A site that mixes nonpolar side chains with exposed backbone poses a double problem: a binder must cover the greasy surface closely while leaving buried polar groups with hydrogen-bond partners. Here the site lies on helices and loops of a phage tail assembly protein from Novosphingobium, and the binder is a nanobody. All structures and binding outcomes below come from computation, not measurement.

Target: MTTPAPSTETKPETAPDAYTLEQPIKRDAGDVTQITLRKPLAGELRGIKVGDLINGDVSSVLAVLPRIASPFITEQEAAQLDPADLAEVAGRITGFFLTSAQKTLIAQMTGAG

Starting nanobody: QVQLQESGGGLVQPGGSLRLSCAASGDDFDNLPTGWYRQAPGHQRELVAVKINRRKTAYTESVKGRFTISRDNARKMVYLQMNSLKPEDTAVYYCNAVVIYQTEDEIIQYEYWGQGTQVTVSS

Computed backbone of the complex, before any changes:
């Protein structure tokens, strides 16, 4: 049969945009130290204007987070995020609605450091 | 639907300045990411400046520190202030806006373009 590629036996796929929280979310069963975000489906944006997400509107970010974050976080937990964590999350959400050219230019800015 | 109209291009000497303007008409301008592209003869159109929202702007390396994108939401205007112009900046400059139409079932992204305005920096 086919020979497995040596590099394919690795751990589950790690999301390249996983984010390590500056302040973990406290839980009795163990703190959440890292979250990943996925692009919202249209139905997950009910009650939320994409323009408000692009502009980093806090209420909109807090409303969408429970719908797209892994592991699941509650809106109450999202509302208690450290402000720096919230700002980073808002920026990542904005990225879901950018064109490839826009993302590329922004990445050049952050990579210039 | 969004319509864009550029103005402010012209002929300028190296080291000079120009301010390009882009008048937008149509729906909710305040929520639109906007940018400026340019296309020199024989080159692909390239994004040179983008304003995603109030806080996020980015520039291609060759114009960084010389060009400034800005917006006036009340007048529905996007500007590109171009300083220290070089012959390499000679191009047709296009205003661009990205509009996101949202329904319960779909998110649809459209790019809108102006007609372009010529900038010529003669050596």
């Amino acid at each position: 049969m086919t020979t497995p590629a040596p590099s394919t036996e690795t751990k589950p796929e790690t999301a390249p945009d996983a984010y390590t929280l500056e302040q973990p979310i406290k839980r009795d069963a163990g703190d959440v130290t890292q979250i990943t975000l996925r692009k919202p489906l249209a139905g997950e944006l009910r009650g939320i204007k994409v323009g408000d997400l692009i502009n980093g509107d806090v209420s909109s970010v807090l409303a969408v987070l429970p719908r797209i974050a892994s592991p699941f976080i509650t809106e109450q937990e999202a509302a208690q995020l450290d402000p720096a964590d919230l700002a980073e999350v808002a920026g990542r959400i904005t990225g879901f609605f950018l064109t490839s050219a826009q993302k590329t230019l922004i990445a050049q800015m952050t990579g210039a450091g | 639907q969004v319509q864009l109209q550029e103005s402010g291009g012209g002929l300028v000497q190296p080291g000079g300045s120009l301010r390009l303007s882009c008048a937008a008409s149509g729906d909710d301008f305040d929520n639109l990411p906007t940018g400026w592209y340019r296309q020199a003869p024989g080159h692909q159109r390239e994004l040179v400046a983008v304003k995603i929202n109030r806080r996020k702007t980015a520039y291609t390396e060759s114009v960084k520190g010389r060009f400034t994108i800005s917006r006036d939401n009340a007048r529905k205007m996007v500007y590109l202030q171009m300083n220290s112009l070089k012959p390499e900046d000679t191009a047709v400059y296009y205003c661009n806006a990205v509009v996101i139409y949202q329904t319960e079932d779909e998110i649809i992204q459209y790019e809108y373009w102006g007609q372009g305005t010529q900038v010529t920096v003669s050596s």

Numbering is sequential along each chain, not an antibody scheme, and mutations are always in the binder. Each variant is made from and compared with the baseline, the best design so far.

With D30->Y + N53->K, predicted affinity falls. CDR1 position 30 has no steady contact in either form. In CDR2, lysine still touches target N55 but lacks the asparagine's hydrogen bond to the target I54 backbone, and binder I52 loses packing. Either loss could contribute.

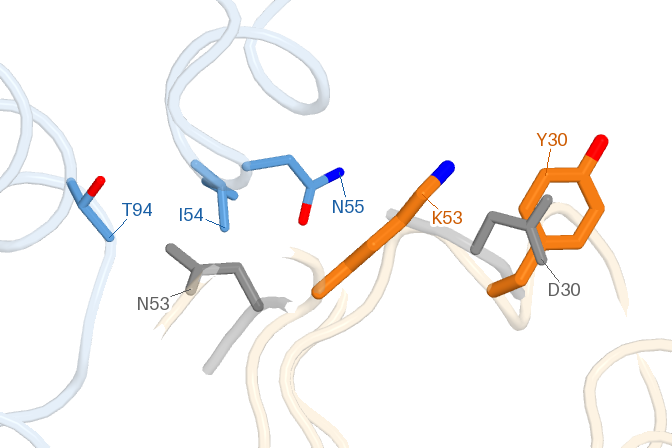
N53->K and D30->Y near target I54 and N55, with old side chains gray, new ones orange and target residues blue. Throughout, dashed lines are the polar contacts of just the one model drawn; the text follows the consensus of the predictions, so the two can differ.

D105->F + Q109->M, both in CDR3, leaves predicted binding essentially unchanged. Position 105 only grazes target A42 either way. Methionine gives up the glutamine's hydrogen bond to the target F97 backbone but lies against target F97, L98 and T99, which may compensate.

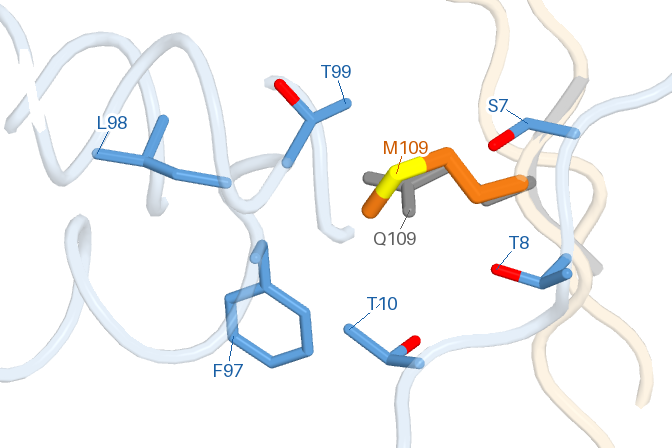
Q109->M by target F97, L98 and T99, with the old binder overlaid on the new pose.

I52->V + N53->R is predicted to be deleterious. In CDR2, isoleucine reaches target L98, Q102 and I106, whereas the shorter valine reaches only L98. Arginine, like lysine, fails to bond to the target I54 backbone, suggesting that this spot suits a short amide. Binder N31 also loses its bond to target N55.

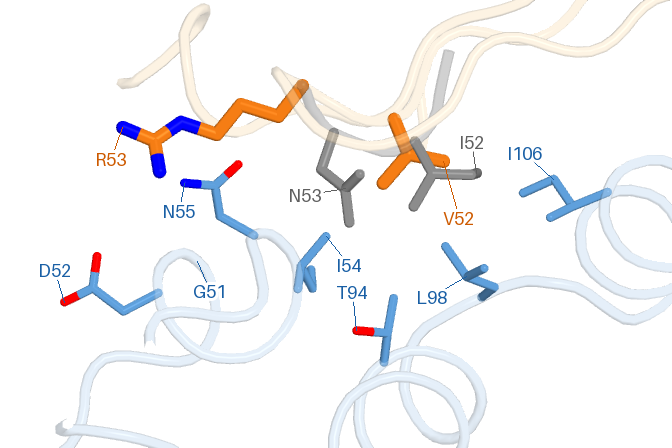
I52->V and N53->R near target I54, N55, L98 and I106.

For I52->L + T57->L + V98->K, predicted affinity falls sharply. No reliable pose emerges, so the new contacts are unknown. CDR3 V98 previously rested against target T99, where a charge might be hard to bury, but the accompanying CDR2 mutations could equally be responsible.

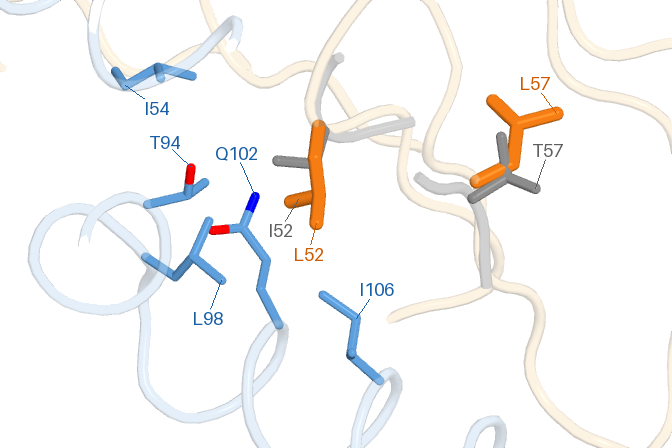
I52->L and T57->L near target L98, Q102 and I106.

I52->T + K56->F is predicted to diminish binding. The small, polar threonine leaves the isoleucine's partners and touches target I54 instead. Phenylalanine extends CDR2 position 56 from target I106 onto G91 and T94, but binder N53 loses its backbone bond. The added packing apparently does not repay these losses.

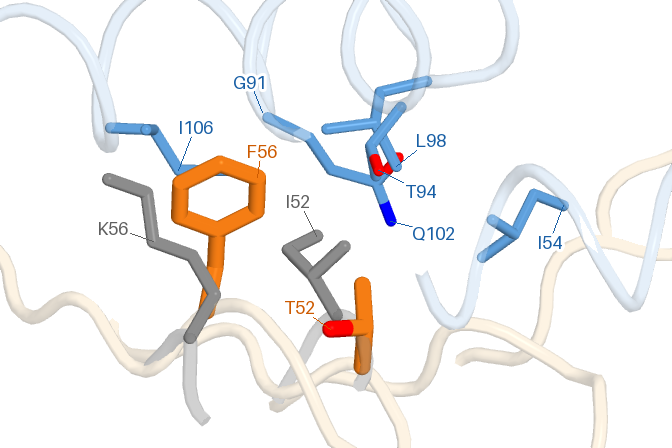
I52->T and K56->F near target I54, G91, T94 and I106.

Predicted binding is greatly reduced by N31->D + I52->F + I100->V. Aspartate drops the hydrogen bond to target N55, and the shorter valine in CDR3 keeps target V50 but loses F97. Phenylalanine retains the isoleucine's partners, yet binder K56 and A58 come away from target I106, perhaps displaced by the ring.

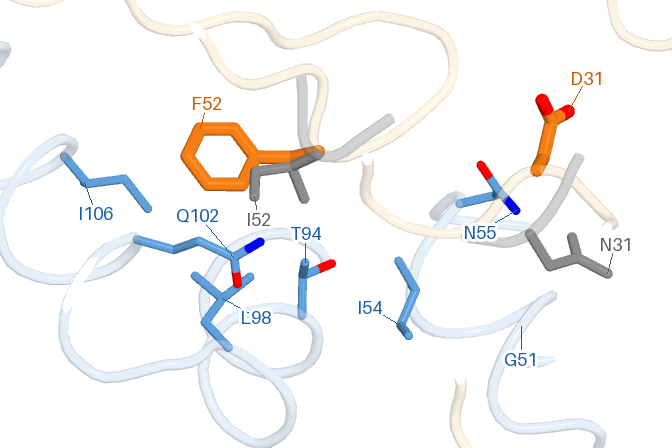
I52->F and N31->D near target N55, L98, Q102 and I106.

L32->V is predicted to be beneficial and becomes the baseline. Neither residue touches the target steadily, so contacts do not explain the gain. A beta-branched side chain may influence the shape of CDR1.

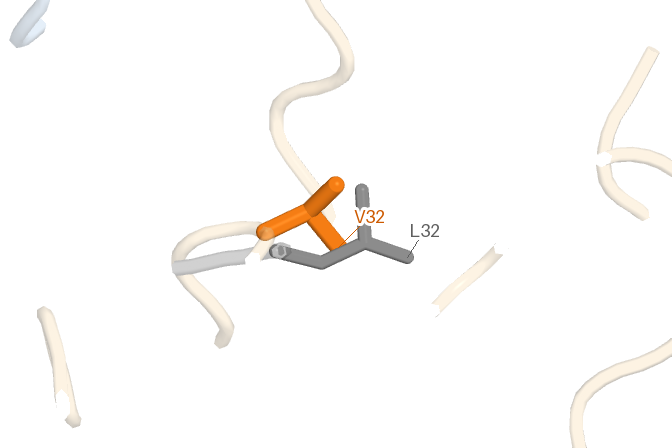
L32->V, with no target residue close enough to be drawn.

N31->F is predicted to be neutral. The ring stays against target N55 without the asparagine's hydrogen bond, so that bond appears replaceable.

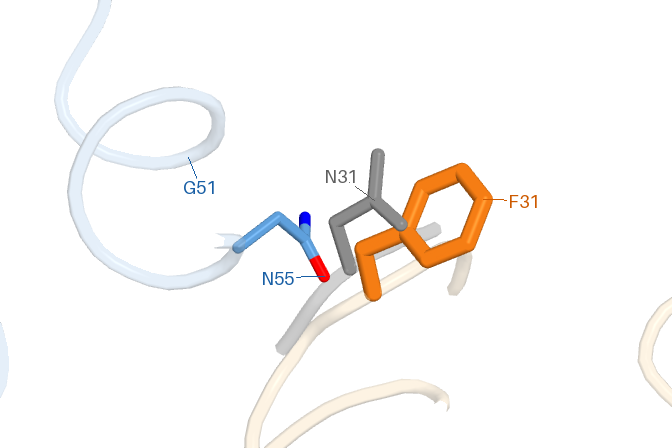
N31->F beside target G51 and N55.

With K56->L + D105->R, predicted affinity rises, and both mutations are carried forward. Leucine meets target I106 as lysine did, but brings no charge to this nonpolar neighbor. Arginine still only brushes target A42, while adjacent binder E104 gains a backbone-to-backbone hydrogen bond with target G43. Binder E111 leaves target T99. Either mutation could account for the gain.

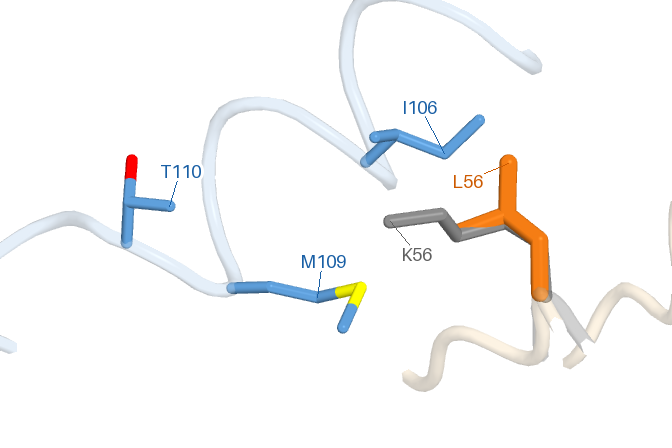
K56->L beside target I106, M109 and T110.

L56->F + Q102->E is predicted to diminish binding severely. In CDR3, the glutamine bonds to the backbone of target I48 and V50, and glutamate keeps only the V50 bond. A carboxylate cannot donate to a backbone carbonyl, a plausible cause. However, phenylalanine also nearly loses target I106, and the bond from binder E104 disappears.

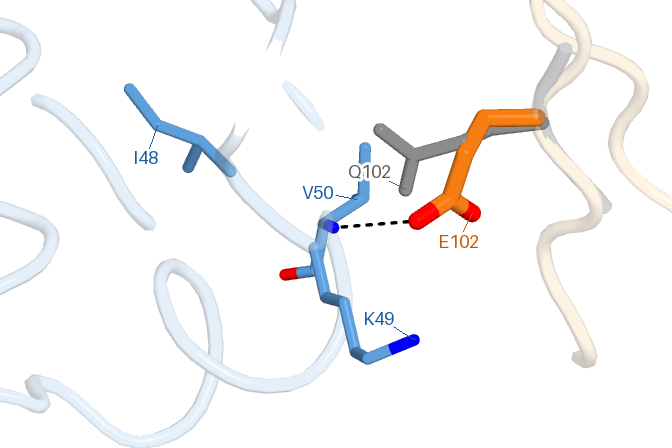
Q102->E by target I48, K49 and V50, with the old binder overlaid on the new pose.

A58->I lowers predicted affinity. This CDR2 position faces target L105, I106 and M109 before and after, but binder V50 loses target L105 and binder I52 loses target I106. The larger side chain probably holds its neighbors away from the helix.

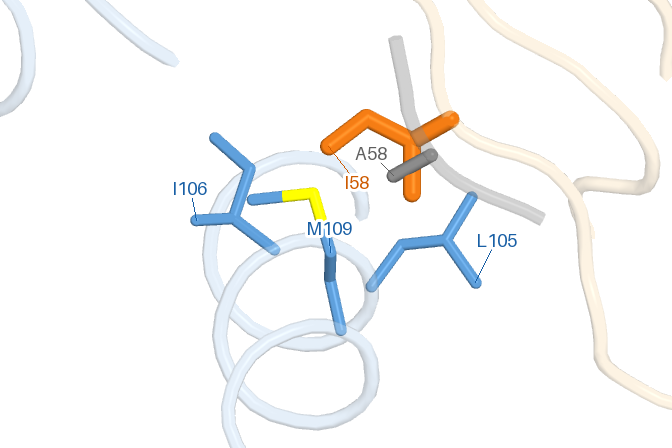
A58->I against target L105, I106 and M109.

For E106->W + Q109->F, predicted binding is reduced. CDR3 position 106 hardly meets target A42 even as tryptophan. Phenylalanine replaces the bond to the target F97 backbone with packing on F97 alone, possibly a poorer exchange than methionine's broader contact.

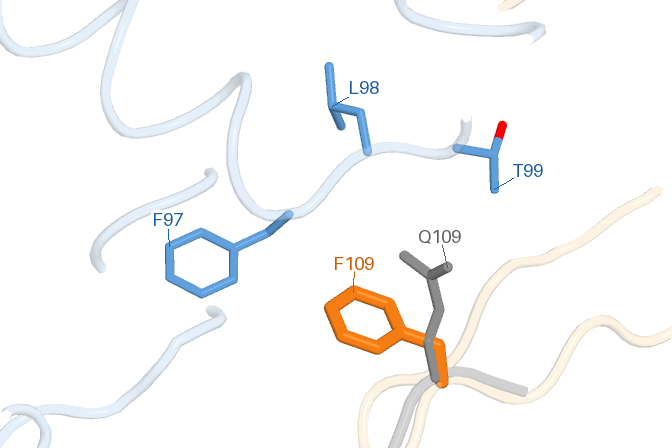
Q109->F beside target F97, L98 and T99.

I52->V + R55->T + A58->I, all in CDR2, brings a steep fall in predicted affinity. Position 55 has no steady contact either way, and valine again reaches only target L98. Binder V50 and L56 lose packing on the target helix, and binder E104 loses its bond. Crowding at 58 probably contributes, though A58->I alone costs less.

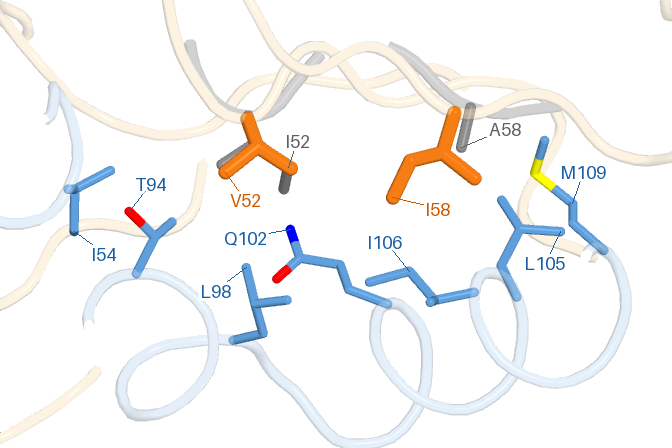
I52->V and A58->I near target L98, L105, I106 and M109.

V32->L + L56->K + Q109->E is predicted to be deleterious. The first two restore starting residues, with 32 still out of contact and 56 still on target I106. Glutamate touches target F97 but loses the backbone bond. The reversions alone might explain the drop, so the cost of the charge is uncertain.

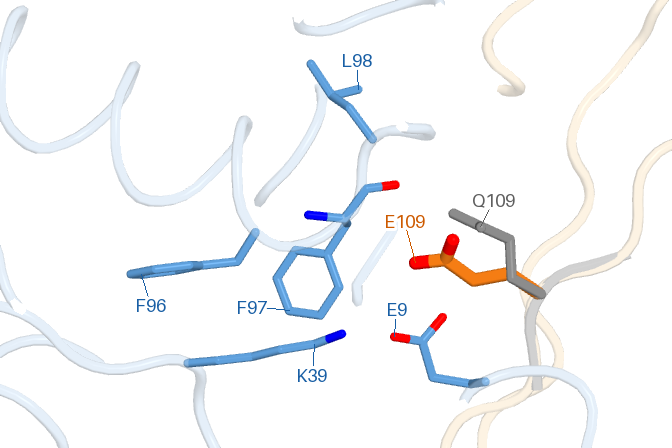
Q109->E near target F96, F97 and L98, with the old binder overlaid on the new pose.

With I52->V alone, predicted binding is about the same. Valine keeps target L98 while losing target Q102 and I106, and the bond from binder E104 lapses. These contacts seem dispensable here, suggesting that the earlier losses with valine depended on its companion mutations.

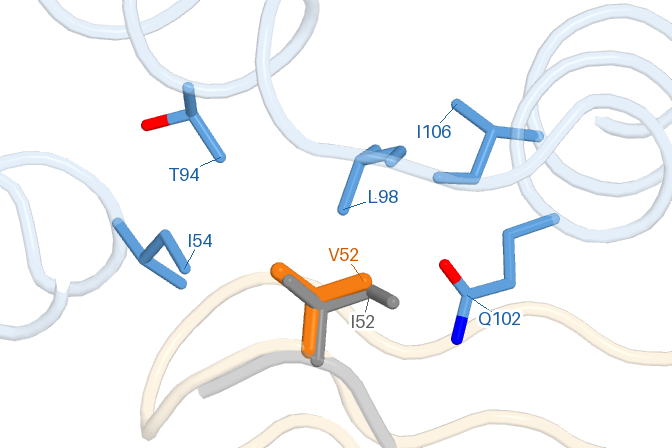
I52->V near target L98, Q102 and I106.

Predicted affinity falls steeply with I52->L + E106->I. Leucine keeps target L98 and I106 and loses target Q102, while binder position 106 still only skims target A42. Such modest contact changes do not explain the drop. Both variants with L52 fare badly, hinting that branching matters, but neither isolates it.

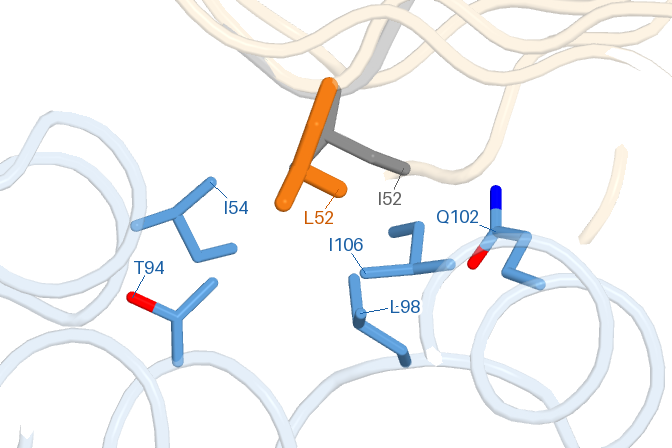
I52->L near target L98, Q102 and I106.

N31->F + P33->M + I107->L is predicted to boost binding and becomes the baseline. The pose shifts. In CDR1, F31 leaves target N55 and only grazes I54, while position 33 moves from target I54 to Q102 and L105. Binder V32 now covers target I54, and binder D30 bonds to the target G51 backbone. In CDR3, position 107 exchanges target A42 for V50 and F97, keeping L45. Binder L47 and V50 lose some packing. Better nonpolar coverage may explain the gain, but no single mutation can be credited.

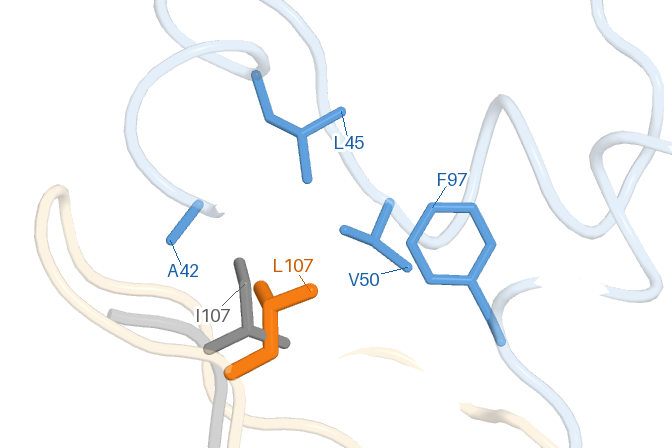
I107->L among target A42, L45, V50 and F97.

The best design overall carries N31->F + L32->V + P33->M + K56->L + D105->R + I107->L. Its predicted binding is greatly improved over the start, and its interface is modelled with confidence.

Final nanobody: QVQLQESGGGLVQPGGSLRLSCAASGDDFDFVMTGWYRQAPGHQRELVAVKINRRLTAYTESVKGRFTISRDNARKMVYLQMNSLKPEDTAVYYCNAVVIYQTERELIQYEYWGQGTQVTVSS

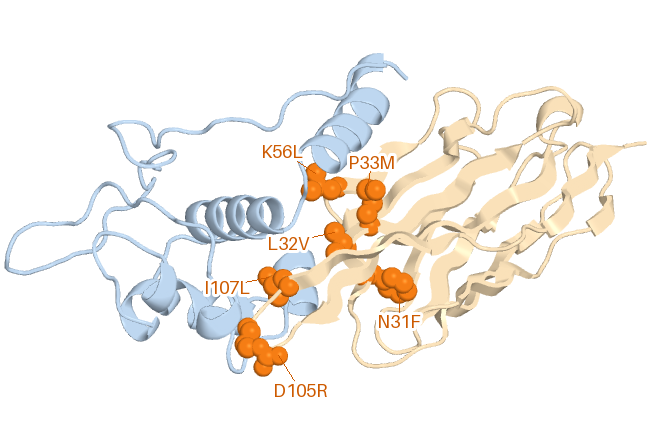
The whole final complex, with the target pale blue, the binder pale orange and side chains that differ from the start as orange spheres.

The predictions favor moderately sized aliphatic side chains on this target's nonpolar patches. Binder I100 covers target V50, and binder L107 covers target L45, V50 and F97. Binder M33, L47, V50, I52 and A58 share the surface formed by target L98, Q102, L105, I106 and M109. Position 52 does well with isoleucine or valine, 58 with alanine, and 32 with valine.

Against exposed target backbone, the predictions favor neutral amides: binder N53 for target I54, binder Q102 for target I48 and V50, and binder Q109 for target F97, where methionine may also serve. Binder D30, E104 and R71 add hydrogen bonds to target G51, G43 and N55, respectively.

The clearest thing to avoid is extra bulk at binder position 58. Long basic residues at 53, acids at 102 or 109, phenylalanine at 56 or 109, and leucine, threonine or phenylalanine at 52 also accompany reduced predicted binding, though only in combination with other mutations.